User: Which surface of this target does the nanobody cover? The target is a DUF1287 domain-containing protein from an unclassified Mesorhizobium, possibly one domain of a longer chain.
Target sequence: MRTSTTAGCPISPCSSNGGGASLAVSDDPADYQPGDLVTQMLPGNLTHIAIVSTNRSTEAPERPLVIHNIGRGAREEDTLFVFRRTGHFRFAPA
Starting nanobody: QVQLVESGGGLVQAEGSLRLSCLVSGDIDYWDLIGWYRQAPGKQREFVARIYDIDNTYYADSVRGRFTISKDNSKKTLYLQMGSLQPEDTAVYYCRLKSYDDYWGQGTQVTVSS

Here is the predicted structure of the unmutated complex.
């Protein structure tokens, strides 16, 4: 969680209301960090939630893996960029 | 059904240039995880380049500075501009789109003569 004691935050976007901040939905893999929450649109206009992992794709090390459950139990998969991202959030420790 | 069709391969002399194209057709709206791979005879298929958006490109070390990946969203076409070609670049080049399913083109042969 970033604090906002000035007009300009050192890190954008700024928010604080219970431990989460909404971030830009970026097309740059480097903007996703472990512990971030990402919402994605699956086929059939179904929205799902994934958590960015500490592990990275062996095929493409610039991409983190995500932990999610899309009907097959909890999985750690290289799907951050397979489905359209619709939201990106980062939470501070409680 | 989604199809990937590569074109632009051929025979070229060392230090020459080629431009590969990959047309993405079919019923698919989201095609952002797309890139180029290649396979030389007797070798494993290897990554060449991938693009996440206009400005987020990634290249294998062996081609960095010589190849440029780009895409045209209006034509649903992925490109690979290959410059300073060397005999070691000889391979079948494949377009790959990873969506819910994993799609590969049939490939286009690039042969670089010394």

Expert: It covers a patch built mostly from loops, with residues numbered sequentially along each chain rather than by an antibody scheme. One part is acidic: Asp27 and Asp28 sit beside Pro29, and Glu59 and Glu62 lie near Ala60 and Arg63. Another is greasy, with Phe81, Val82 and Phe83 running into Arg84 and Arg85, and Met41, Leu42 and Pro43 at the edge.

In the starting nanobody, CDR1 reaches the Phe81 to Arg85 stretch, while CDR2 lies over the acidic residues and Pro29. In CDR3, Arg96 forms a salt bridge with Glu59, and Tyr100 rests on Pro43 and Phe83. The structures and the binding outcomes alike are computed; no laboratory measurement of affinity supports them.

User: Take Ser99Trp in CDR3. What happens when that small polar residue becomes a large aromatic one?

Expert: This variant is predicted to weaken binding by a large margin, so the starting design stays the best. The binder's Ser99 only grazes the target's Val82. Trp99 gains packing against Phe83, while neighbouring Lys98 loses its contact with Val82. That small exchange does not explain so large a drop.

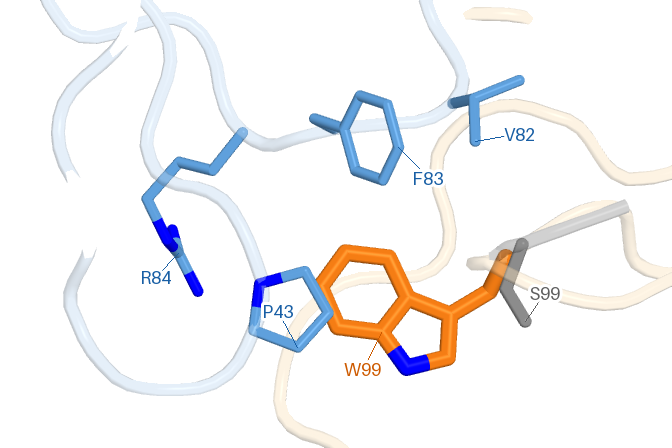
Close-up of Ser99Trp, with the old side chain in gray, the new one in orange, and target residues Pro43, Val82, Phe83 and Arg84 in blue. Here and below, any dashes link polar atoms that lie close in one sampled model; only those that persist from model to model count as bonds in the text.

User: What about Asp32Gln in CDR1, which swaps a negative charge for a neutral amide?

Expert: It is predicted to strengthen binding, and Gln32 is carried forward in the new best design so far. Asp32 sits close to the target's Asp27, another negative charge. Gln32 instead packs against Phe81. Relief from the repulsion between like charges is a likely reason for the gain.

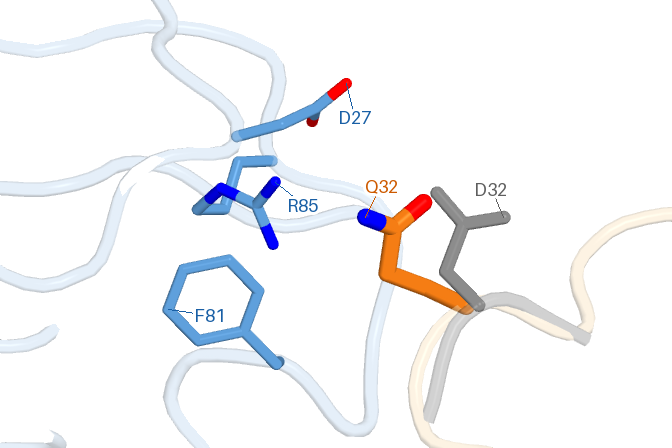
Close-up of Asp32Gln beside target residues Asp27, Phe81 and Arg85.

User: With Gln32 in place, try Asn56Tyr in CDR2. Does an aromatic ring suit the spot facing Asp28?

Expert: Binding is predicted to stay about the same, so Asn56 is kept. Asn56 packs against the target's Asp28 and hydrogen-bonds to it; Tyr56 gives up that bond but packs on both Asp27 and Asp28. Elsewhere, Gln32 gains hydrogen bonds to Asp27 and Arg85, while Tyr30 loses one to the backbone of Phe83 and Tyr37 loses one to Glu59. The gains and losses may simply offset each other.

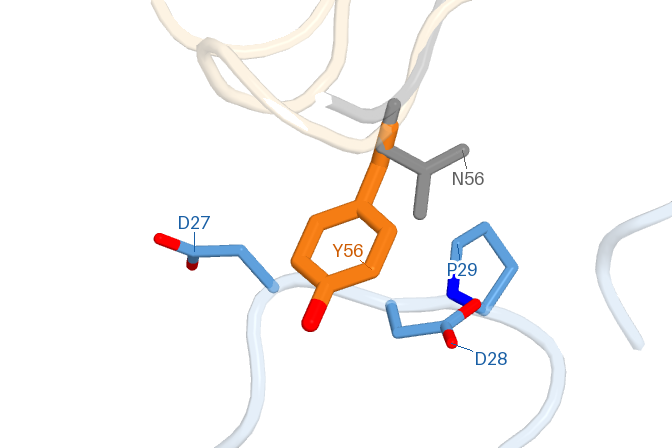
Close-up of Asn56Tyr beside target residues Asp27, Asp28 and Pro29.

User: Now two CDR2 mutations together, Ile54Ser/Asn56Lys. What do a small hydroxyl and a positive charge do there?

Expert: The pair is predicted to strengthen binding, and both mutations join the best design so far. Ile54 has no lasting contact with the target, whereas Ser54 packs on Asp27 and Asp28 and hydrogen-bonds to the backbone of Asp27. Lys56 still packs on Asp28 but replaces Asn56's hydrogen bond with a salt bridge. Gln32 also gains packing and a hydrogen bond at Asp27, though Tyr30 loses its bond to the backbone of Phe83. Polar and positive groups plausibly suit this acidic corner, but the pair does not show which mutation matters more.

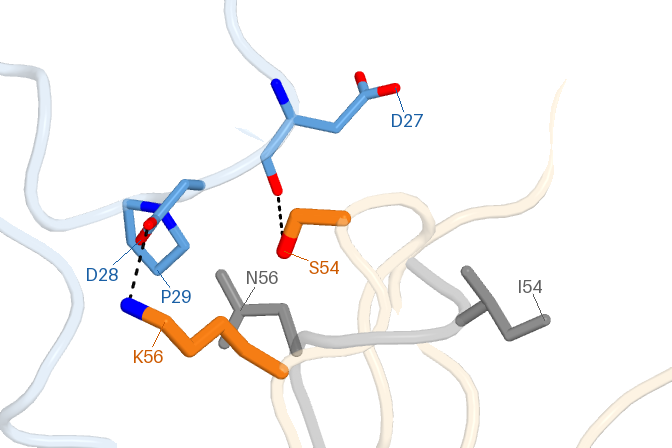
Close-up of Ile54Ser and Asn56Lys beside target residues Asp27, Asp28 and Pro29.

User: Next is a triple, Asp29Glu/Asp55Gly/Ser99Trp, touching all three CDRs. Where does it land?

Expert: It is predicted to leave binding essentially unchanged, so none of the three is kept. Asp29, in CDR1, forms a salt bridge with the target's Arg84 and a hydrogen bond to it through its own backbone; Glu29 merely grazes that residue. Position 55, in CDR2, has no lasting contact either way. Trp99 packs on Pro43 and Val82, where Ser99 made only a slight touch. The new packing may compensate for the lost salt bridge, but the mutations are not separated.

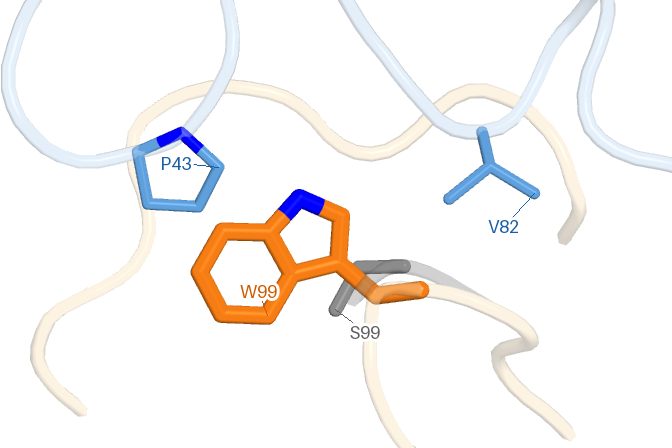
Close-up of Ser99Trp beside target residues Pro43 and Val82.

User: And Tyr100Arg in CDR3, trading an aromatic ring for a long positive chain?

Expert: No real change in binding is predicted, and Tyr100 stays. Tyr100 packs on the target's Pro43 and Phe83, while Arg100 makes only light contact with Pro43, Val82 and Phe83. On contacts alone a loss might be expected, and they do not show why none appears.

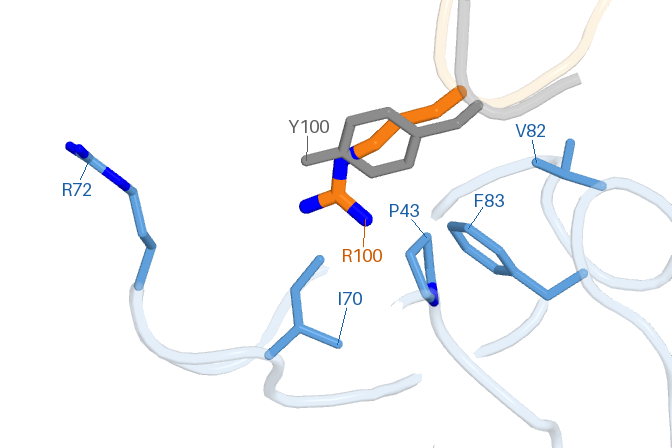
Close-up of Tyr100Arg beside target residues Pro43, Ile70, Arg72, Val82 and Phe83.

User: Consider Asp29Tyr/Tyr52Thr, one mutation in CDR1 and one in CDR2. How does that pair do?

Expert: It is predicted to destabilize the complex severely, so the best design so far is unchanged. Tyr29 loses the salt bridge and backbone hydrogen bond that Asp29 makes with Arg84, and only skims Val82 and Arg84. Tyr52 packs on Pro29, Glu62, Arg63 and Phe81 and hydrogen-bonds to Glu62 and Arg63; Thr52 keeps none of this. Gln32 and Ser54 also lose contacts at Asp27, as does Leu33 at Arg63. Thr52 is probably too small to replace the tyrosine, though the pair cannot prove that it causes the drop.

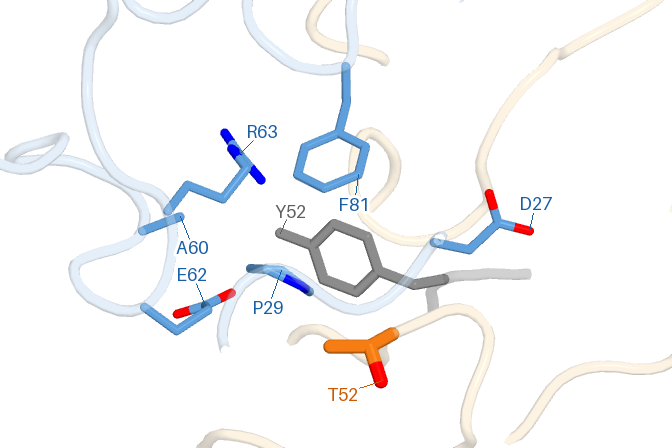
Close-up of Tyr52Thr beside target residues Asp27, Pro29, Ala60, Glu62, Arg63 and Phe81.

User: What of Ile28Val, a slight trim of a greasy side chain in CDR1?

Expert: Binding is predicted to hold steady, and Ile28 remains. Neither side chain has a lasting contact with the target, and the two are similar in size and character, so a flat result is unsurprising.

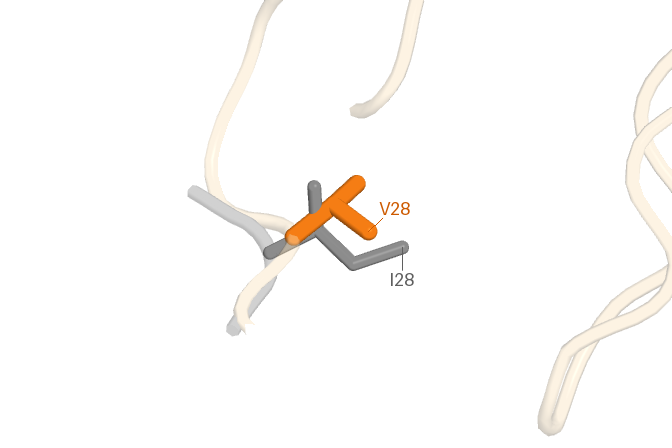
Close-up of Ile28Val, with no target residue near enough to be drawn.

User: Another triple: Gln32Asn/Ser54Arg/Tyr100Glu. It shortens one amide, adds a positive charge and puts a negative one in CDR3. What then?

Expert: This variant is predicted to weaken binding, and nothing is carried forward. Gln32 packs on Asp27 and Phe81 and hydrogen-bonds to Asp27, while the shorter Asn32 just brushes both. Arg54 finds no lasting contact, despite the acidic residues nearby, where Ser54 held the backbone of Asp27. Glu100 replaces Tyr100's packing with faint touches on Pro43 and Val82, and Arg50 loses its hydrogen bond to the backbone of Glu59. Weaker contacts at all three sites fit the result, but the blame cannot be divided.

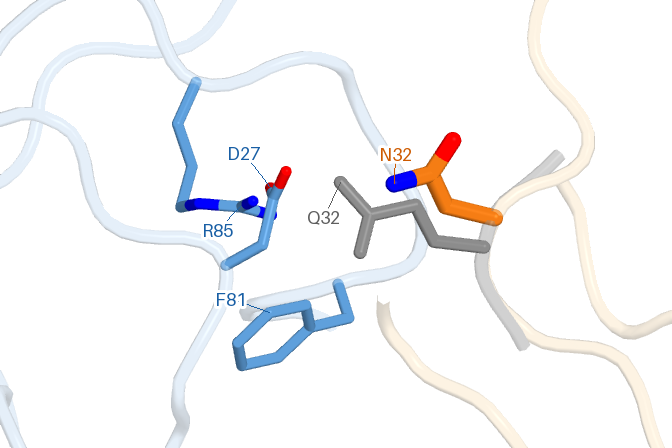
Close-up of Gln32Asn beside target residues Asp27, Phe81 and Arg85.

User: How about Arg50Lys/Tyr52Phe/Arg96Leu? The first keeps its charge, the second loses only a hydroxyl, and the third loses a charge.

Expert: The triple is predicted to weaken binding greatly, so all three original residues stay. Arg50 forms a salt bridge with Glu62, packs on Ala60 and hydrogen-bonds to the backbone of Glu59. Tyr52 both packs and hydrogen-bonds around Glu62 and Arg63, and Arg96 pairs with Glu59. For the variant, the model cannot place the binder reliably, so the new contacts cannot be read. Losing Arg96's positive charge opposite Glu59 is a plausible part of the damage, but not an isolated one.

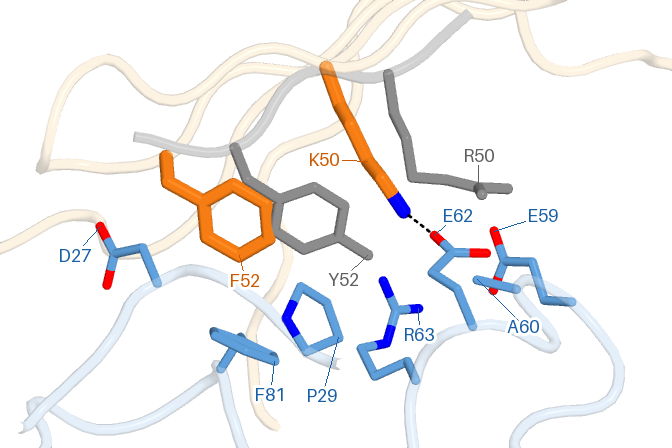
Close-up of Arg50Lys and Tyr52Phe beside target residues Asp27, Pro29, Glu59, Ala60, Glu62, Arg63 and Phe81.

User: Does Tyr30Glu in CDR1 matter, with a negative charge going in near the target's arginines?

Expert: It is predicted to make little difference to binding, and Tyr30 is retained. Tyr30 packs on Val82, Phe83 and Arg84 and hydrogen-bonds to Arg85; Glu30 keeps only the packing on Arg84. Since so much contact disappears at no predicted cost, Tyr30 probably contributes little in this design.

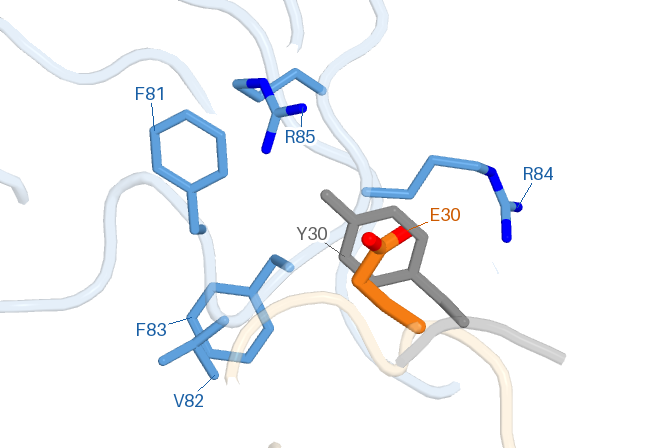
Close-up of Tyr30Glu beside target residues Phe81, Val82, Phe83, Arg84 and Arg85.

User: What if Asp55Gly/Ser99Trp is made without any change at Asp29?

Expert: The predicted binding is again about level with the best design so far, which stands. Position 55 remains out of lasting contact, and Trp99 touches Val82 as lightly as Ser99 does. Tyr30 gains hydrogen bonds to the backbones of Phe81 and Phe83, while Arg50 loses its own to the backbone of Glu59. With the tryptophan hardly engaged, there is little reason to expect a gain.

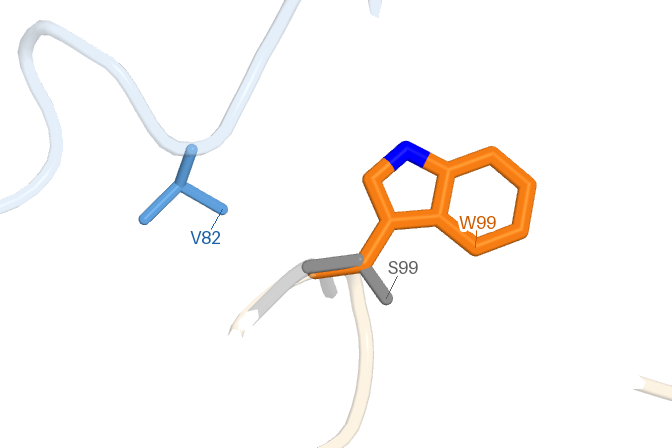
Close-up of Ser99Trp beside target residue Val82.

User: Let's isolate one position in CDR2: Tyr52Ala, and nothing else. What does the prediction say?

Expert: That single mutation is predicted to weaken binding dramatically, so Tyr52 is kept. Ala52 loses the packing on Pro29, Glu62, Arg63 and Phe81 and both hydrogen bonds, leaving a faint touch on Asp27. Ser54 picks up hydrogen bonds to Asp27 and Tyr58 packs on Pro29, but Tyr30, Gln32 and Arg50 each lose a contact. Alanine has neither the ring nor the hydroxyl to do the tyrosine's work, and here no other mutation shares the blame.

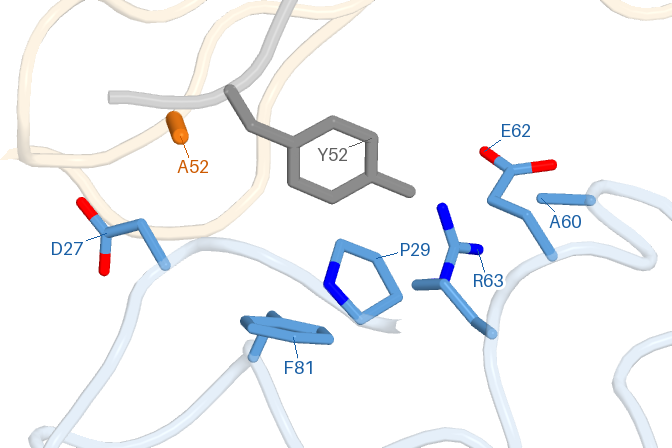
Close-up of Tyr52Ala beside target residues Asp27, Pro29, Ala60, Glu62, Arg63 and Phe81.

User: Nearby in CDR2, Tyr58Arg would put a positive charge beside Glu62. Does that help?

Expert: It is predicted to be neutral, and Tyr58 stays. Tyr58 packs on the target's Glu62; Arg58 does the same and adds a salt bridge. Glu62 is already paired with the binder's Arg50, so a second positive partner may add little.

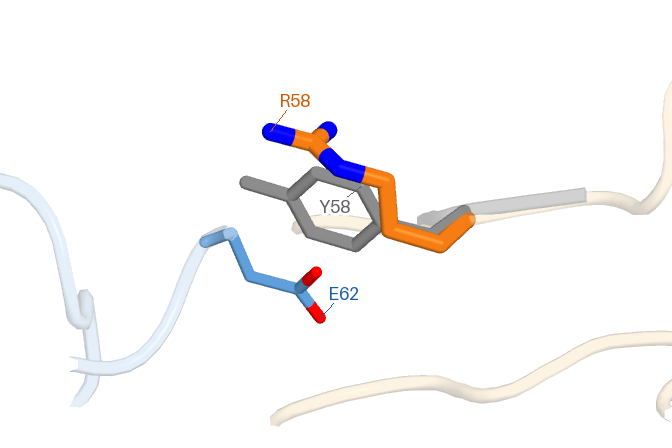
Close-up of Tyr58Arg beside target residue Glu62.

User: Here is a triple across the CDRs: Leu33Ala/Asp53Ala/Ser99Trp. Two side chains shrink and one grows. What follows?

Expert: The combination is predicted to stabilize the complex, and all three mutations enter the new best design so far. Leu33, in CDR1, gives up packing on Arg63, Phe81 and Val82, and Ala33 has no lasting contact. Ala53, in CDR2, still packs on Asp27 but removes a like charge beside it. Trp99 now packs broadly on Phe81, Val82, Phe83 and Arg84. Tyr100 gains packing on Met41 and a hydrogen bond to its backbone, and Tyr30 bonds to Asp27, although Tyr30 leaves Val82 and Phe83 and Asp29 loses its backbone hydrogen bond to Arg84. The smaller Ala33 may let the tryptophan take over Phe81 and Val82, but no variant separates the three effects.

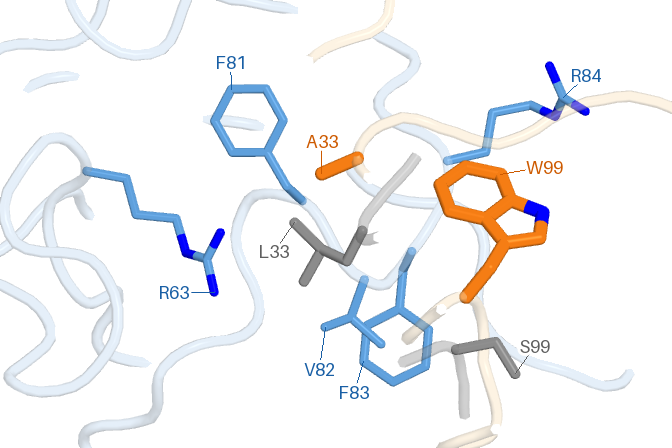
Close-up of Leu33Ala and Ser99Trp beside target residues Arg63, Phe81, Val82, Phe83 and Arg84.

User: On that new background, what does Tyr58Lys/Arg96Met do?

Expert: It is predicted to weaken binding drastically, and neither mutation is kept. Tyr58 packs on Pro29 and Glu62, and Arg96 holds its salt bridge with Glu59. The variant has no trustworthy modelled placement, so its own contacts stay unknown. Methionine cannot supply Arg96's charge, and Tyr58Arg was neutral in the earlier design, so suspicion leans towards position 96 without settling there.

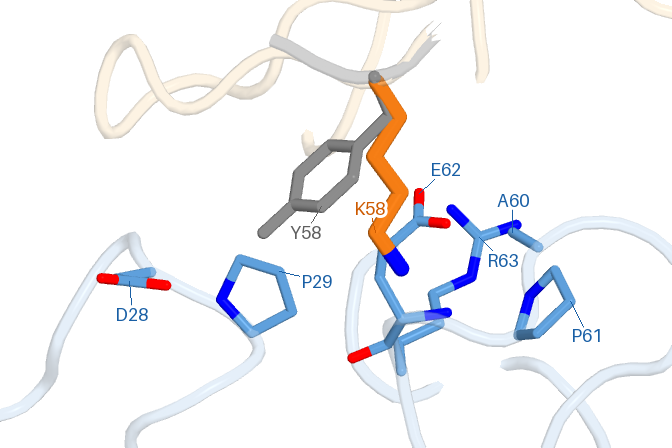
Close-up of Tyr58Lys, laid onto the earlier design's pose, beside target residues Asp28, Pro29, Ala60, Pro61, Glu62 and Arg63.

User: Tyr30 now bonds to Asp27. Does Tyr30Gln disturb anything?

Expert: Hardly: binding is predicted to be much the same, and Tyr30 remains. Gln30 loses both the hydrogen bond to Asp27 and the packing on Arg84, and Gln32 drops its bond to Asp27 as well. As with Tyr30Glu, the missing contacts carry no visible penalty, which suggests that this position is tolerant.

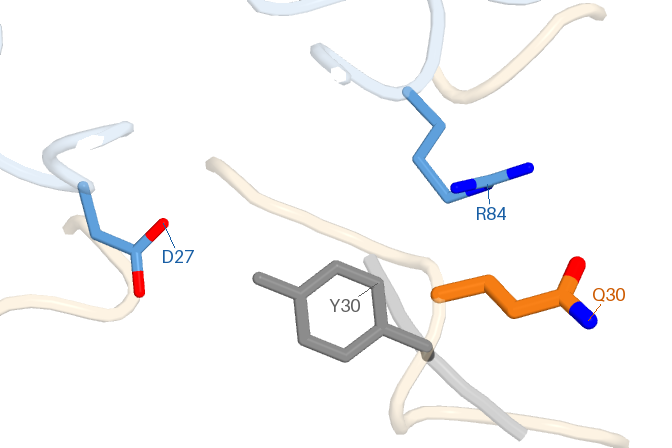
Close-up of Tyr30Gln beside target residues Asp27 and Arg84.

User: And Ser54Gly/Tyr100Phe, which removes a hydroxyl from CDR2 and another from CDR3?

Expert: The pair is predicted to weaken binding heavily, so Ser54 and Tyr100 both stay. Gly54 loses the hydrogen bond to the backbone of Asp27 and barely meets that residue. Tyr100 hydrogen-bonds to the backbones of Met41 and Arg84, pairs backbone to backbone with Val82, and packs on Met41, Leu42, Pro43 and Phe83; Phe100 keeps only the packing on Pro43 and Phe83. Trp99 also loses Val82 and Phe83, while Gln32 trades its bond to Asp27 for bonds to the backbones of Val82 and Phe83. The missing hydroxyls are a reasonable suspect, but their shares remain unknown.

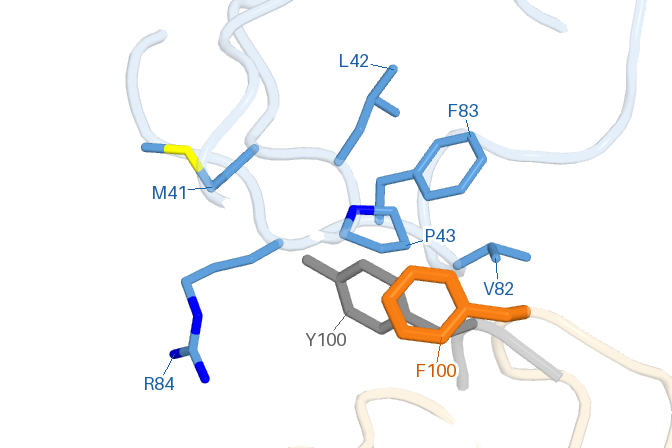
Close-up of Tyr100Phe beside target residues Met41, Leu42, Pro43, Val82, Phe83 and Arg84.

User: Which design is best overall, and how does it compare with the start?

Expert: It is the one carrying Asp32Gln, Leu33Ala, Asp53Ala, Ile54Ser, Asn56Lys and Ser99Trp. It is predicted to bind far more strongly than the starting nanobody, with a confidently modelled interface, though whether it really binds is unknown.
Final sequence: QVQLVESGGGLVQAEGSLRLSCLVSGDIDYWQAIGWYRQAPGKQREFVARIYASDKTYYADSVRGRFTISKDNSKKTLYLQMGSLQPEDTAVYYCRLKWYDDYWGQGTQVTVSS

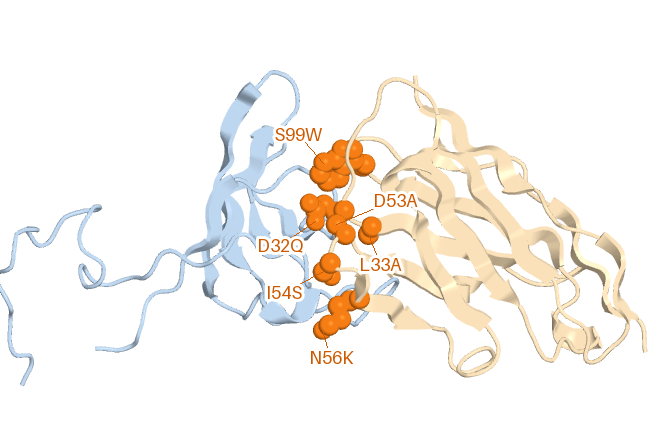
The whole final complex, with the target in pale blue, the binder in pale orange, and the side chains that differ from the start as orange spheres.

User: So what does this target want from a binder?

Expert: The predictions favor a large aromatic residue with a hydroxyl at position 52, reaching Pro29, Glu62, Arg63 and Phe81. This is the clearest lesson, because alanine alone is very costly there, and threonine and phenylalanine both appear in variants that fall just as hard. They also favor positive charges at 50 and 96, facing Glu62 and Glu59, although those positions were changed only alongside others.

Around Asp27 and Asp28, they favor neutral or positive side chains: glutamine at 32, a small serine at 54 and lysine at 56. Negative charge is best avoided here. Replacing Asp32 helps on its own, while Asp53Ala helps only as part of a triple. Charge is not everything, since arginine at 54 finds no steady partner in a weakened variant.

Over Phe81, Val82 and Phe83, tryptophan at 99 depends on its surroundings: harmful alone in the start, neutral in two combinations, and part of a gain alongside Ala33 and Ala53. Tyrosine is the safer choice at 100. Arginine is tolerated there in an earlier design, but glutamate and phenylalanine both occur in weakened combinations. Positions 28, 30 and 58 accept the single changes tried, so they look like places for adjustment rather than anchors. Above all, the predictions favor keeping Tyr52 and the positive charges facing the glutamates, and keeping acidic side chains away from Asp27.